Interviewer: The target is a thioesterase superfamily protein from uncultured Sporomusa sp., with this sequence: MLEKVRLNQINDIIKSDPLLQALKVQVTALTEGSVTMSMLVESEKHTNPEGFIHNGILFRLVDLAMGGAILTTGYFVRTNSISISLVPNALQSDKVIAAGTMIAKRDSFIVAEAKIMDEKKRLFAKAQGSYLI

The starting minibinder is: SYKDFDIEEIKTADDLLDLMRDVYNEPIETGKVIVGEDVSEILSHLVEKGATPEEIKKVAKKLKEEGIFEKFLDVFKKFLKEKFGIN

Predicted starting complex, target first:
């Protein structure tokens, strides 16, 4: 099944990236143009004293989710640009969910978006990015 | 790697809905990954066991209402169109 091949490719990216390994990011679901991922959040490692997730973690997750969503359609890409809006919600769960979606493709230029939420839909970040083949 | 699910343990449309809820709400605990092709295979299996288009639509509606894997709605729509001619 082609989607199982795409899943293995995303898992290989995660395995080969020391930051993603340290965060223990896991794929939860995918279909063409879409990927969902989850991460356990450990307060001592991943949040400031007020319970906000470190921005760098959010940046990496949205980039992975958008790049992963594009990969489910068969394209390997490099990041061109990312715009991210951070929402000042303190984490109230032990996990976050990152969802990426491919939006449009023209030639070698691809647009995607991502959100990071908890399971109760509290939003932590929303991003849009462009990617090049 | 990920763990596949056993399609024979999914006997009703409600069982599929519960599976998708469990993976979404408890992704670490379930340890499973759902791909769109698996959902299409499960839907075919359920129709063979007598599931109706209305029961399948109900699953999709509940997933949409709950915001669970929203892009999987396209999987349900494609299946209903191909299997039953429903737009």
């Amino acid at each position: 099944m082609l989607e199982k091949v795409r899943l293995n490719q995303i898992n290989d990216i995660i395995k080969s990236d020391p930051l993603l390994q340290a965060l223990k990011v896991q794929v939860t679901a995918l279909t063409e143009g879409s990927v969902t991922m989850s991460m356990l959040v450990e307060s001592e490692k991943h949040t400031n004293p007020e319970g906000f997730i470190h921005n760098g973690i959010l940046f990496r997750l949205v980039d992975l989710a958008m790049g992963g969503a594009i990969l489910t359609t068969g394209y390997f890409v490099r990041t061109n640009s990312i715009s991210i809006s951070l929402v000042p919600n303190a984490l109230q769960s032990d996990k976050v969910i990152a969802a990426g979606t491919m939006i449009a493709k023209r030639d070698s230029f691809i647009v995607a978006e991502a959100k990071i939420m908890d399971e109760k839909k509290r939003l932590f970040a929303k991003a849009q990015g462009s990617y090049l083949i | 790697s990920y763990k596949d699910f056993d399609i024979e343990e999914i006997k009703t449309a409600d069982d599929l809905l519960d599976l998708m809820r469990d993976v979404y709400n408890e992704p670490i605990e379930t340890g499973k990954v759902i791909v769109g092709e698996d959902v299409s295979e499960i839907l075919s299996h359920l129709v063979e066991k007598g599931a109706t288009p209305e029961e399948i639509k109900k699953v999709a509606k509940k997933l949409k209402e709950e915001g669970i894997f929203e892009k999987f709605l396209d999987v349900f729509k494609k299946f209903l169109k191909e299997k039953f001619g429903i737009n």

Designer: Every structure and binding effect discussed here is computed rather than measured.

Interviewer: Does V35->T in the binder undermine what the starting design already does well?

Designer: No, it is predicted to keep pace. The loop valine rests against target E3, K4 and L30. Threonine, similar in size but polar, still touches E3 and L30, gives up K4 and hydrogen-bonds to E3, while binder I34 picks up target A29. These changes seem to offset one another, and the starting design remains the current lead.

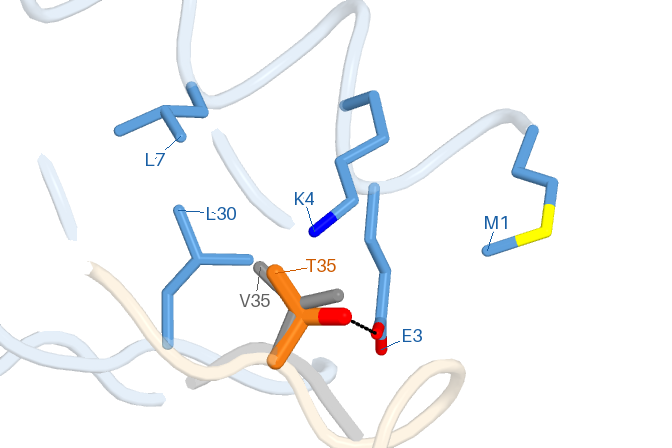
V35->T is shown near target M1, E3, K4, L7 and L30, with the old side chain gray, the new one orange and target residues blue. Only one of the repeated predictions is pictured each time, with dashes for its possible hydrogen bonds; the text goes by what most predictions agree on, which may be fewer bonds.

Interviewer: Is D4->W likely to make the binder stickier toward the target?

Designer: No, predicted binding is about the same. This loop aspartate only grazes target K4, and tryptophan finds no lasting partner. Elsewhere there are gains and losses: binder I28 meets target S38, for example, while binder P27 leaves it. The large ring apparently has nothing to settle against, and it is not kept.

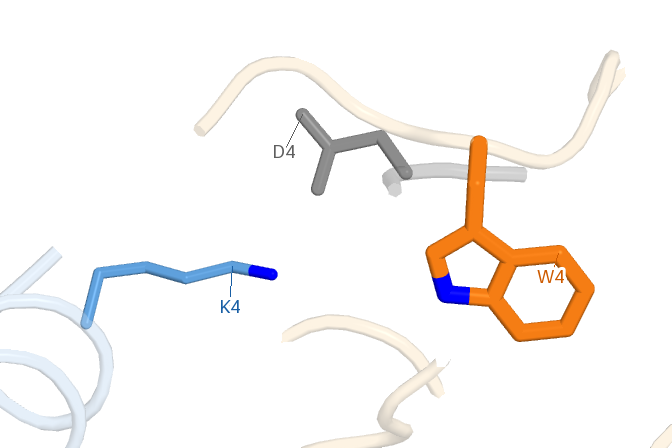
D4->W is shown with target K4.

Interviewer: Describe how the I28->Y variant binds compared with the current lead.

Designer: It is predicted to bind more tightly. From this binder loop, isoleucine touches only target L40. Tyrosine lies against target Q26, S38, M39 and L40, and hydrogen-bonds to the S38 side chain and the backbone of K24, S38, M39 and L40. The backbone of binder P27 also gains a bond to target Q26. The site seems to suit a ring that covers more surface and carries a hydroxyl to nearby polar groups. This variant becomes the current lead.

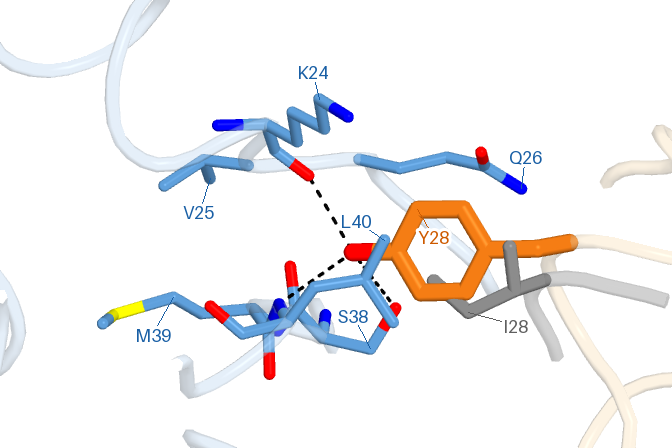
I28->Y is shown among target K24, V25, Q26, S38, M39 and L40.

Interviewer: Does F72->Y weaken or strengthen the binder's grip?

Designer: It weakens the predicted grip greatly. F72, in the binder's fourth helix, sits against target A29, L30 and T31. Tyrosine keeps those contacts and hydrogen-bonds to the L30 backbone. However, binder I34 loses its backbone pairing with target T28 and L30, and binder V23 leaves T28. The hydroxyl may be making its own bond at the expense of more valuable ones. F72 stays.

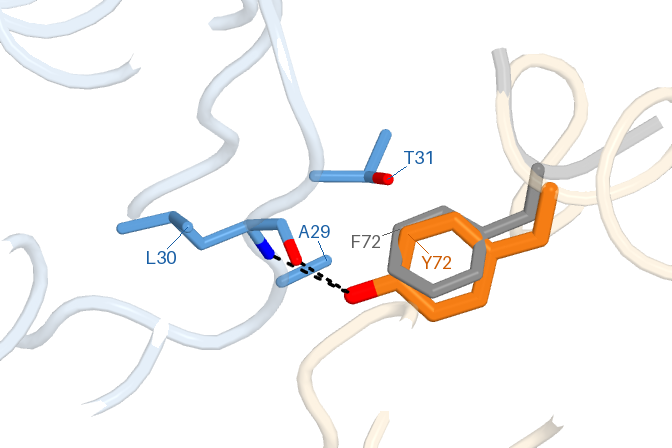
F72->Y is shown beside target A29, L30 and T31.

Interviewer: Does P53->A undermine what the current lead does well?

Designer: No, it holds level in the prediction. Neither residue makes a lasting target contact from this spot in the binder's third helix, which probably explains the tolerance. Binder F69 slips off target T28 at no evident cost. The current lead keeps proline.

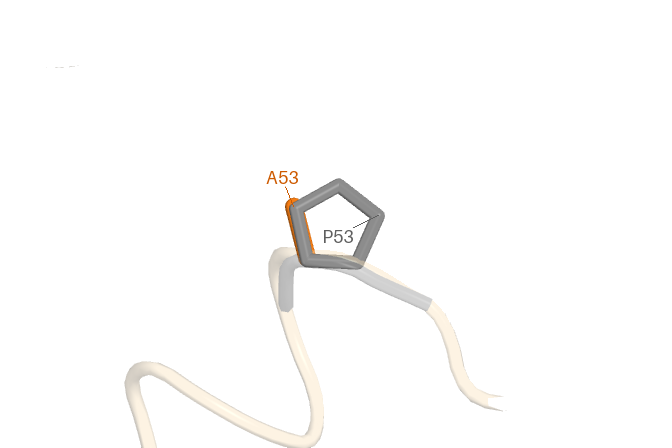
P53->A is shown with no target residue close enough to be drawn.

Interviewer: Is I34->K likely to make the binder stickier?

Designer: No, it is predicted to be far less sticky. In the current lead, this binder loop residue pairs its backbone with that of target T28 and L30. The lysine variant cannot be placed reliably on the target, so its contacts are unknown. A branched, hydrophobic side chain may hold the loop in shape for pairing in a way a flexible, charged one cannot. I34 stays.

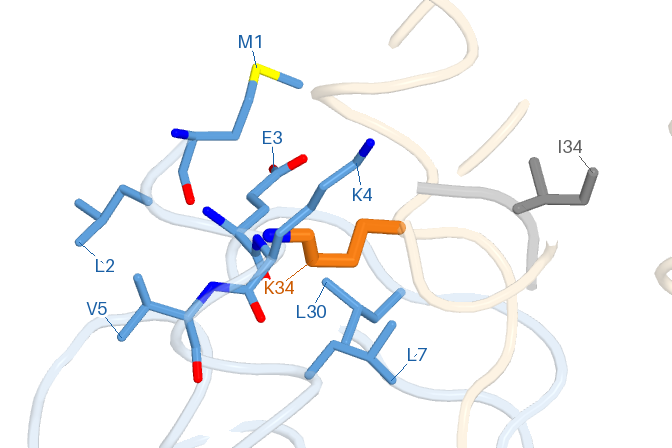
I34->K is laid onto the earlier design's pose, near target residues including E3, K4, L7 and L30.

Interviewer: How does the D4->E variant bind compared with the current lead?

Designer: Its computed binding is much the same. Binder D4 has no stable contact in the current lead, whereas the longer glutamate forms a salt bridge with target K4. Binder F69 also loses target T28. Salt bridges exposed to water often add little, which may be the case here. The substitution is not carried forward.

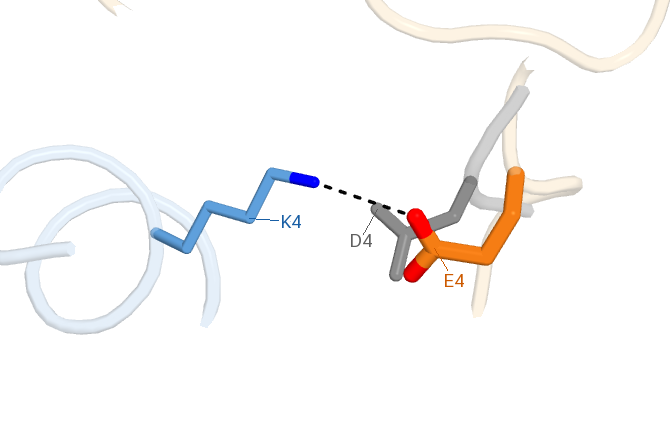
D4->E is shown with target K4.

Interviewer: Does N25->Y weaken or strengthen the hold on the target?

Designer: It strengthens the predicted hold. Asparagine, in the binder's first helix, uses its backbone to hydrogen-bond with target K95. Tyrosine preserves that bond and also leans against target E119. The benefit plausibly comes from the ring adding contact surface without displacing anything. This becomes the current lead, carrying both Y25 and Y28.

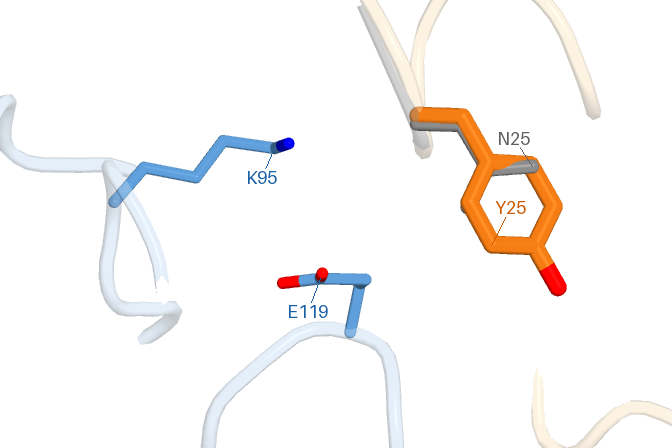
N25->Y is shown with target K95 and E119.

Interviewer: Does E66->W undermine what this lead does well?

Designer: Yes, predicted binding is weaker. E66, in the binder's third helix, only brushes target K121. With tryptophan, the backbone here bonds to K121, but binder Y24 and G67 both lose their hydrogen bonds to that lysine, and binder F69 leaves target T36. The bulky ring seems to disturb an existing network, so E66 stays.

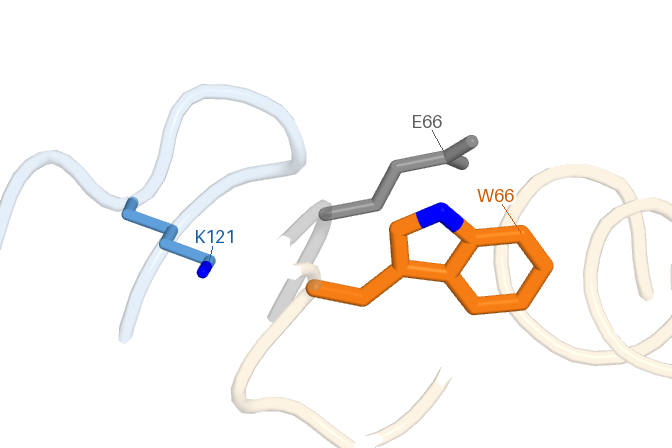
E66->W is shown beside target K121.

Interviewer: Is F72->Y likely to make the binder stickier with Y25 present?

Designer: No, it is expected to be far less sticky. Tyrosine again bonds to the backbone of target L30, and this time loses phenylalanine's contact with target A29. Binder F69 and V75 also come away from target T36 and T31, respectively. The particular losses differ between the two backgrounds, but both suggest that this patch accommodates a hydroxyl poorly. Phenylalanine is retained.

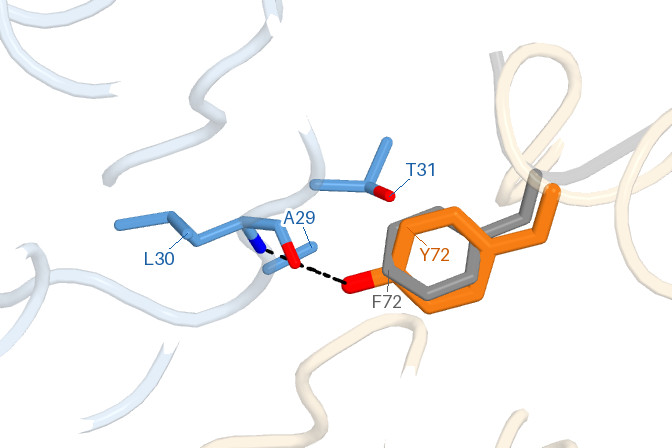
F72->Y is shown with target A29, L30 and T31.

Interviewer: Describe how the E37->V variant binds relative to the current lead.

Designer: It is predicted to bind much more weakly. E37, in the binder's second helix, touches target M1 and E3 and hydrogen-bonds to the backbone of M1, L2 and E3. That is the start of a target helix, where free backbone NH groups typically welcome a carboxylate, here apparently despite the like charge of E3. Valine's side chain cannot make such bonds, though the variant has no trustworthy placement to inspect. E37 stays.

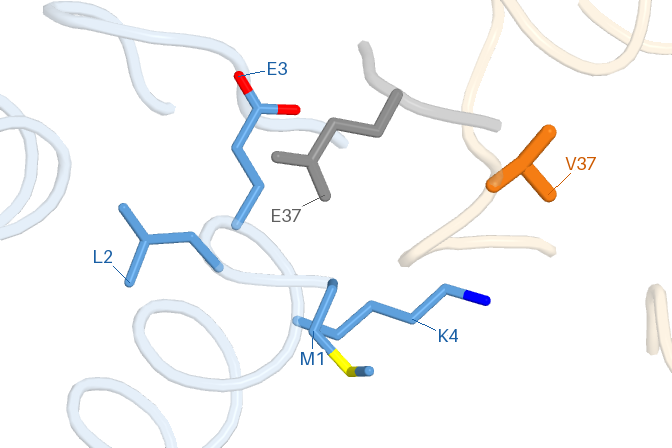
E37->V is laid onto the earlier design's pose, beside target M1, L2, E3 and K4.

Interviewer: Does Y24->N loosen or tighten the binder's grip?

Designer: It loosens the modelled grip. From the binder's first helix, tyrosine rests on target I97 and hydrogen-bonds to target K121. Asparagine only skims target T36 and I97. It is probably too short to supply either the hydrophobic contact or the bond to lysine, so the current lead keeps Y24.

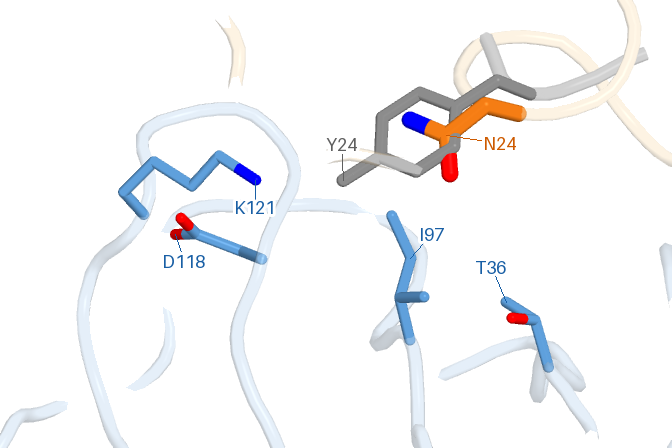
Y24->N is shown with target T36, I97, D118 and K121.

Interviewer: Does E70->T undermine the current lead?

Designer: Yes, computed binding falls. Neither glutamate nor threonine keeps a steady hold on the target from this position in the binder's fourth helix. Binder V75 loses target T31, while binder Y24 gains target E119, so the contacts do not clearly explain the result. Threonine's poorer fit in helices is one possibility. E70 stays.

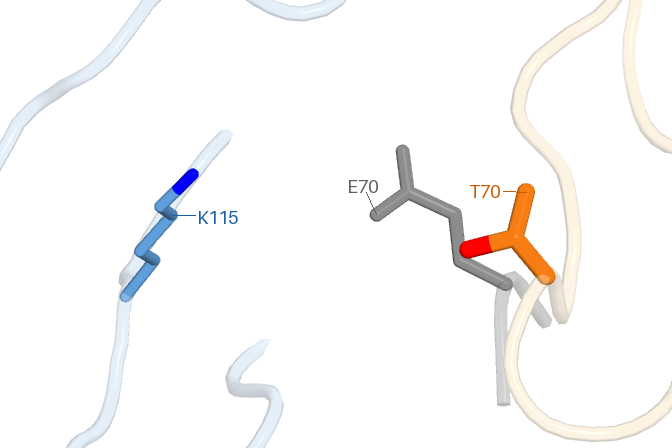
E70->T is shown with target K115.

Interviewer: Is E37->I likely to make the binder stickier?

Designer: No, it is predicted to be less sticky. Isoleucine still touches target E3 and bonds to it through its own backbone, but glutamate's bonds to the backbone of target M1, L2 and E3 disappear. Binder Y24 also loses its bond to target K121, and binder V75 leaves target T31. The drop is smaller than with valine, yet both point to the value of the carboxylate. Glutamate is kept.

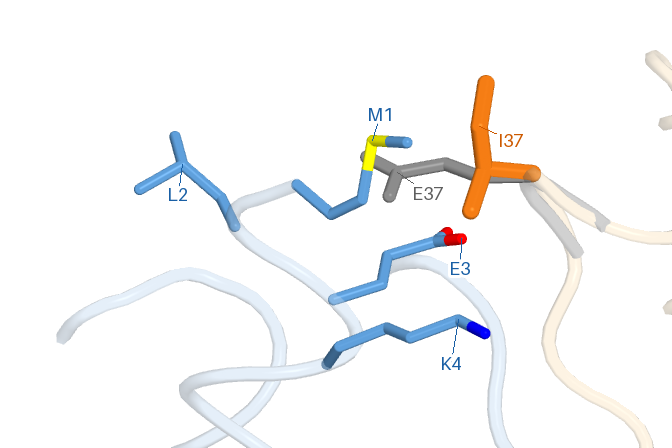
E37->I is shown beside target M1, L2, E3 and K4.

Interviewer: How does the Y24->P variant bind compared with the current lead?

Designer: Far more weakly, by prediction. Proline still touches target I97 and gains a backbone bond to target S38, but lacks tyrosine's bond to target K121. Despite some new packing elsewhere, binder P27 loses its bond to target Q26 and its contact with target K95, and binder Y28 loses its bond to target K24. Beyond removing the aromatic ring, proline may distort the first helix and the following loop. Y24 stays.

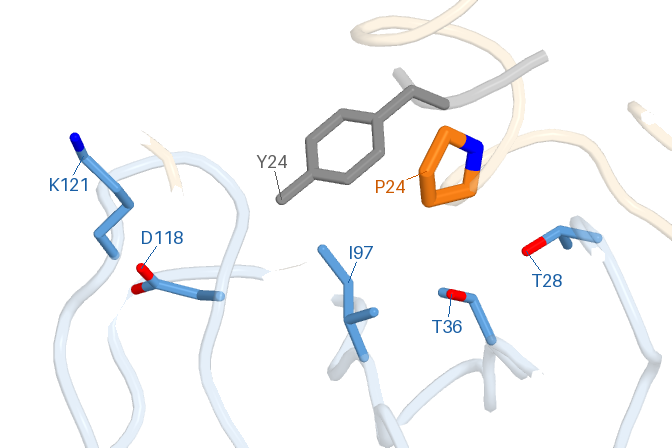
Y24->P is shown among target T28, T36, I97, D118 and K121.

Interviewer: Does P27->Y weaken or strengthen the grip?

Designer: It sharply weakens the predicted grip. This binder loop proline nestles against target T28, S38 and K95, with its backbone bonded to target Q26. Tyrosine touches just Q26 and T28, without that bond, and binder V75 loses target T31. Proline's compact, rigid ring probably both fits the surface and shapes the loop, and it is retained.

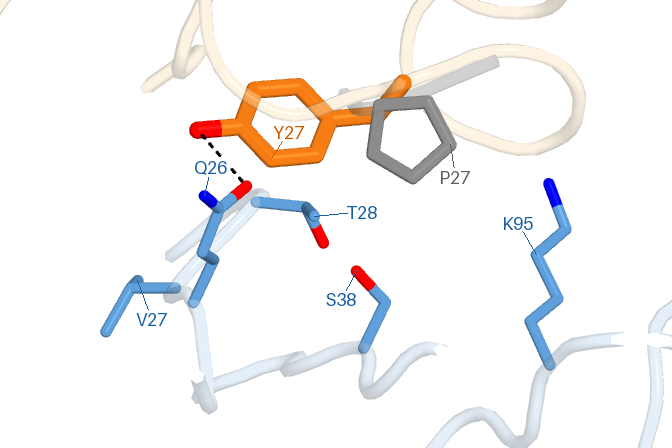
P27->Y is shown with target Q26, V27, T28, S38 and K95.

Interviewer: Which design comes out best overall?

Designer: The one combining I28->Y and N25->Y, which is predicted to bind far better than the start and has a confidently modelled interface. Its sequence is: SYKDFDIEEIKTADDLLDLMRDVYYEPYETGKVIVGEDVSEILSHLVEKGATPEEIKKVAKKLKEEGIFEKFLDVFKKFLKEKFGIN

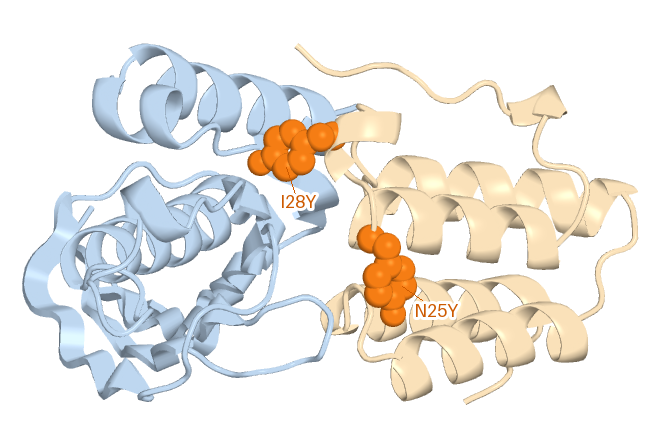
The whole final complex is shown with the target pale blue, the binder pale orange and the substituted side chains, Y25 and Y28, as orange spheres.

Interviewer: What does this target want from a binder?

Designer: The predictions favor tyrosine at binder position 28, for packing and hydrogen bonds around target S38 and L40, and at position 25, against target E119. They also favor keeping binder Y24 to reach target I97 and K121, a compact proline at 27, and a hydroxyl-free phenylalanine at 72 over target A29, L30 and T31. Binder I34 pairs its backbone with target T28 and L30, and the carboxylate of binder E37 caps the target's first helix.

They argue against lysine at binder position 34, branched hydrophobic residues at 37, asparagine or proline at 24, tyrosine at 27 or 72, tryptophan at 66 and threonine at 70. The substitutions tried at 4, 35 and 53 make little difference. Overall, the predicted gains come from adding contacts while preserving the existing ones, and a new hydrogen bond alone is no guarantee of improvement.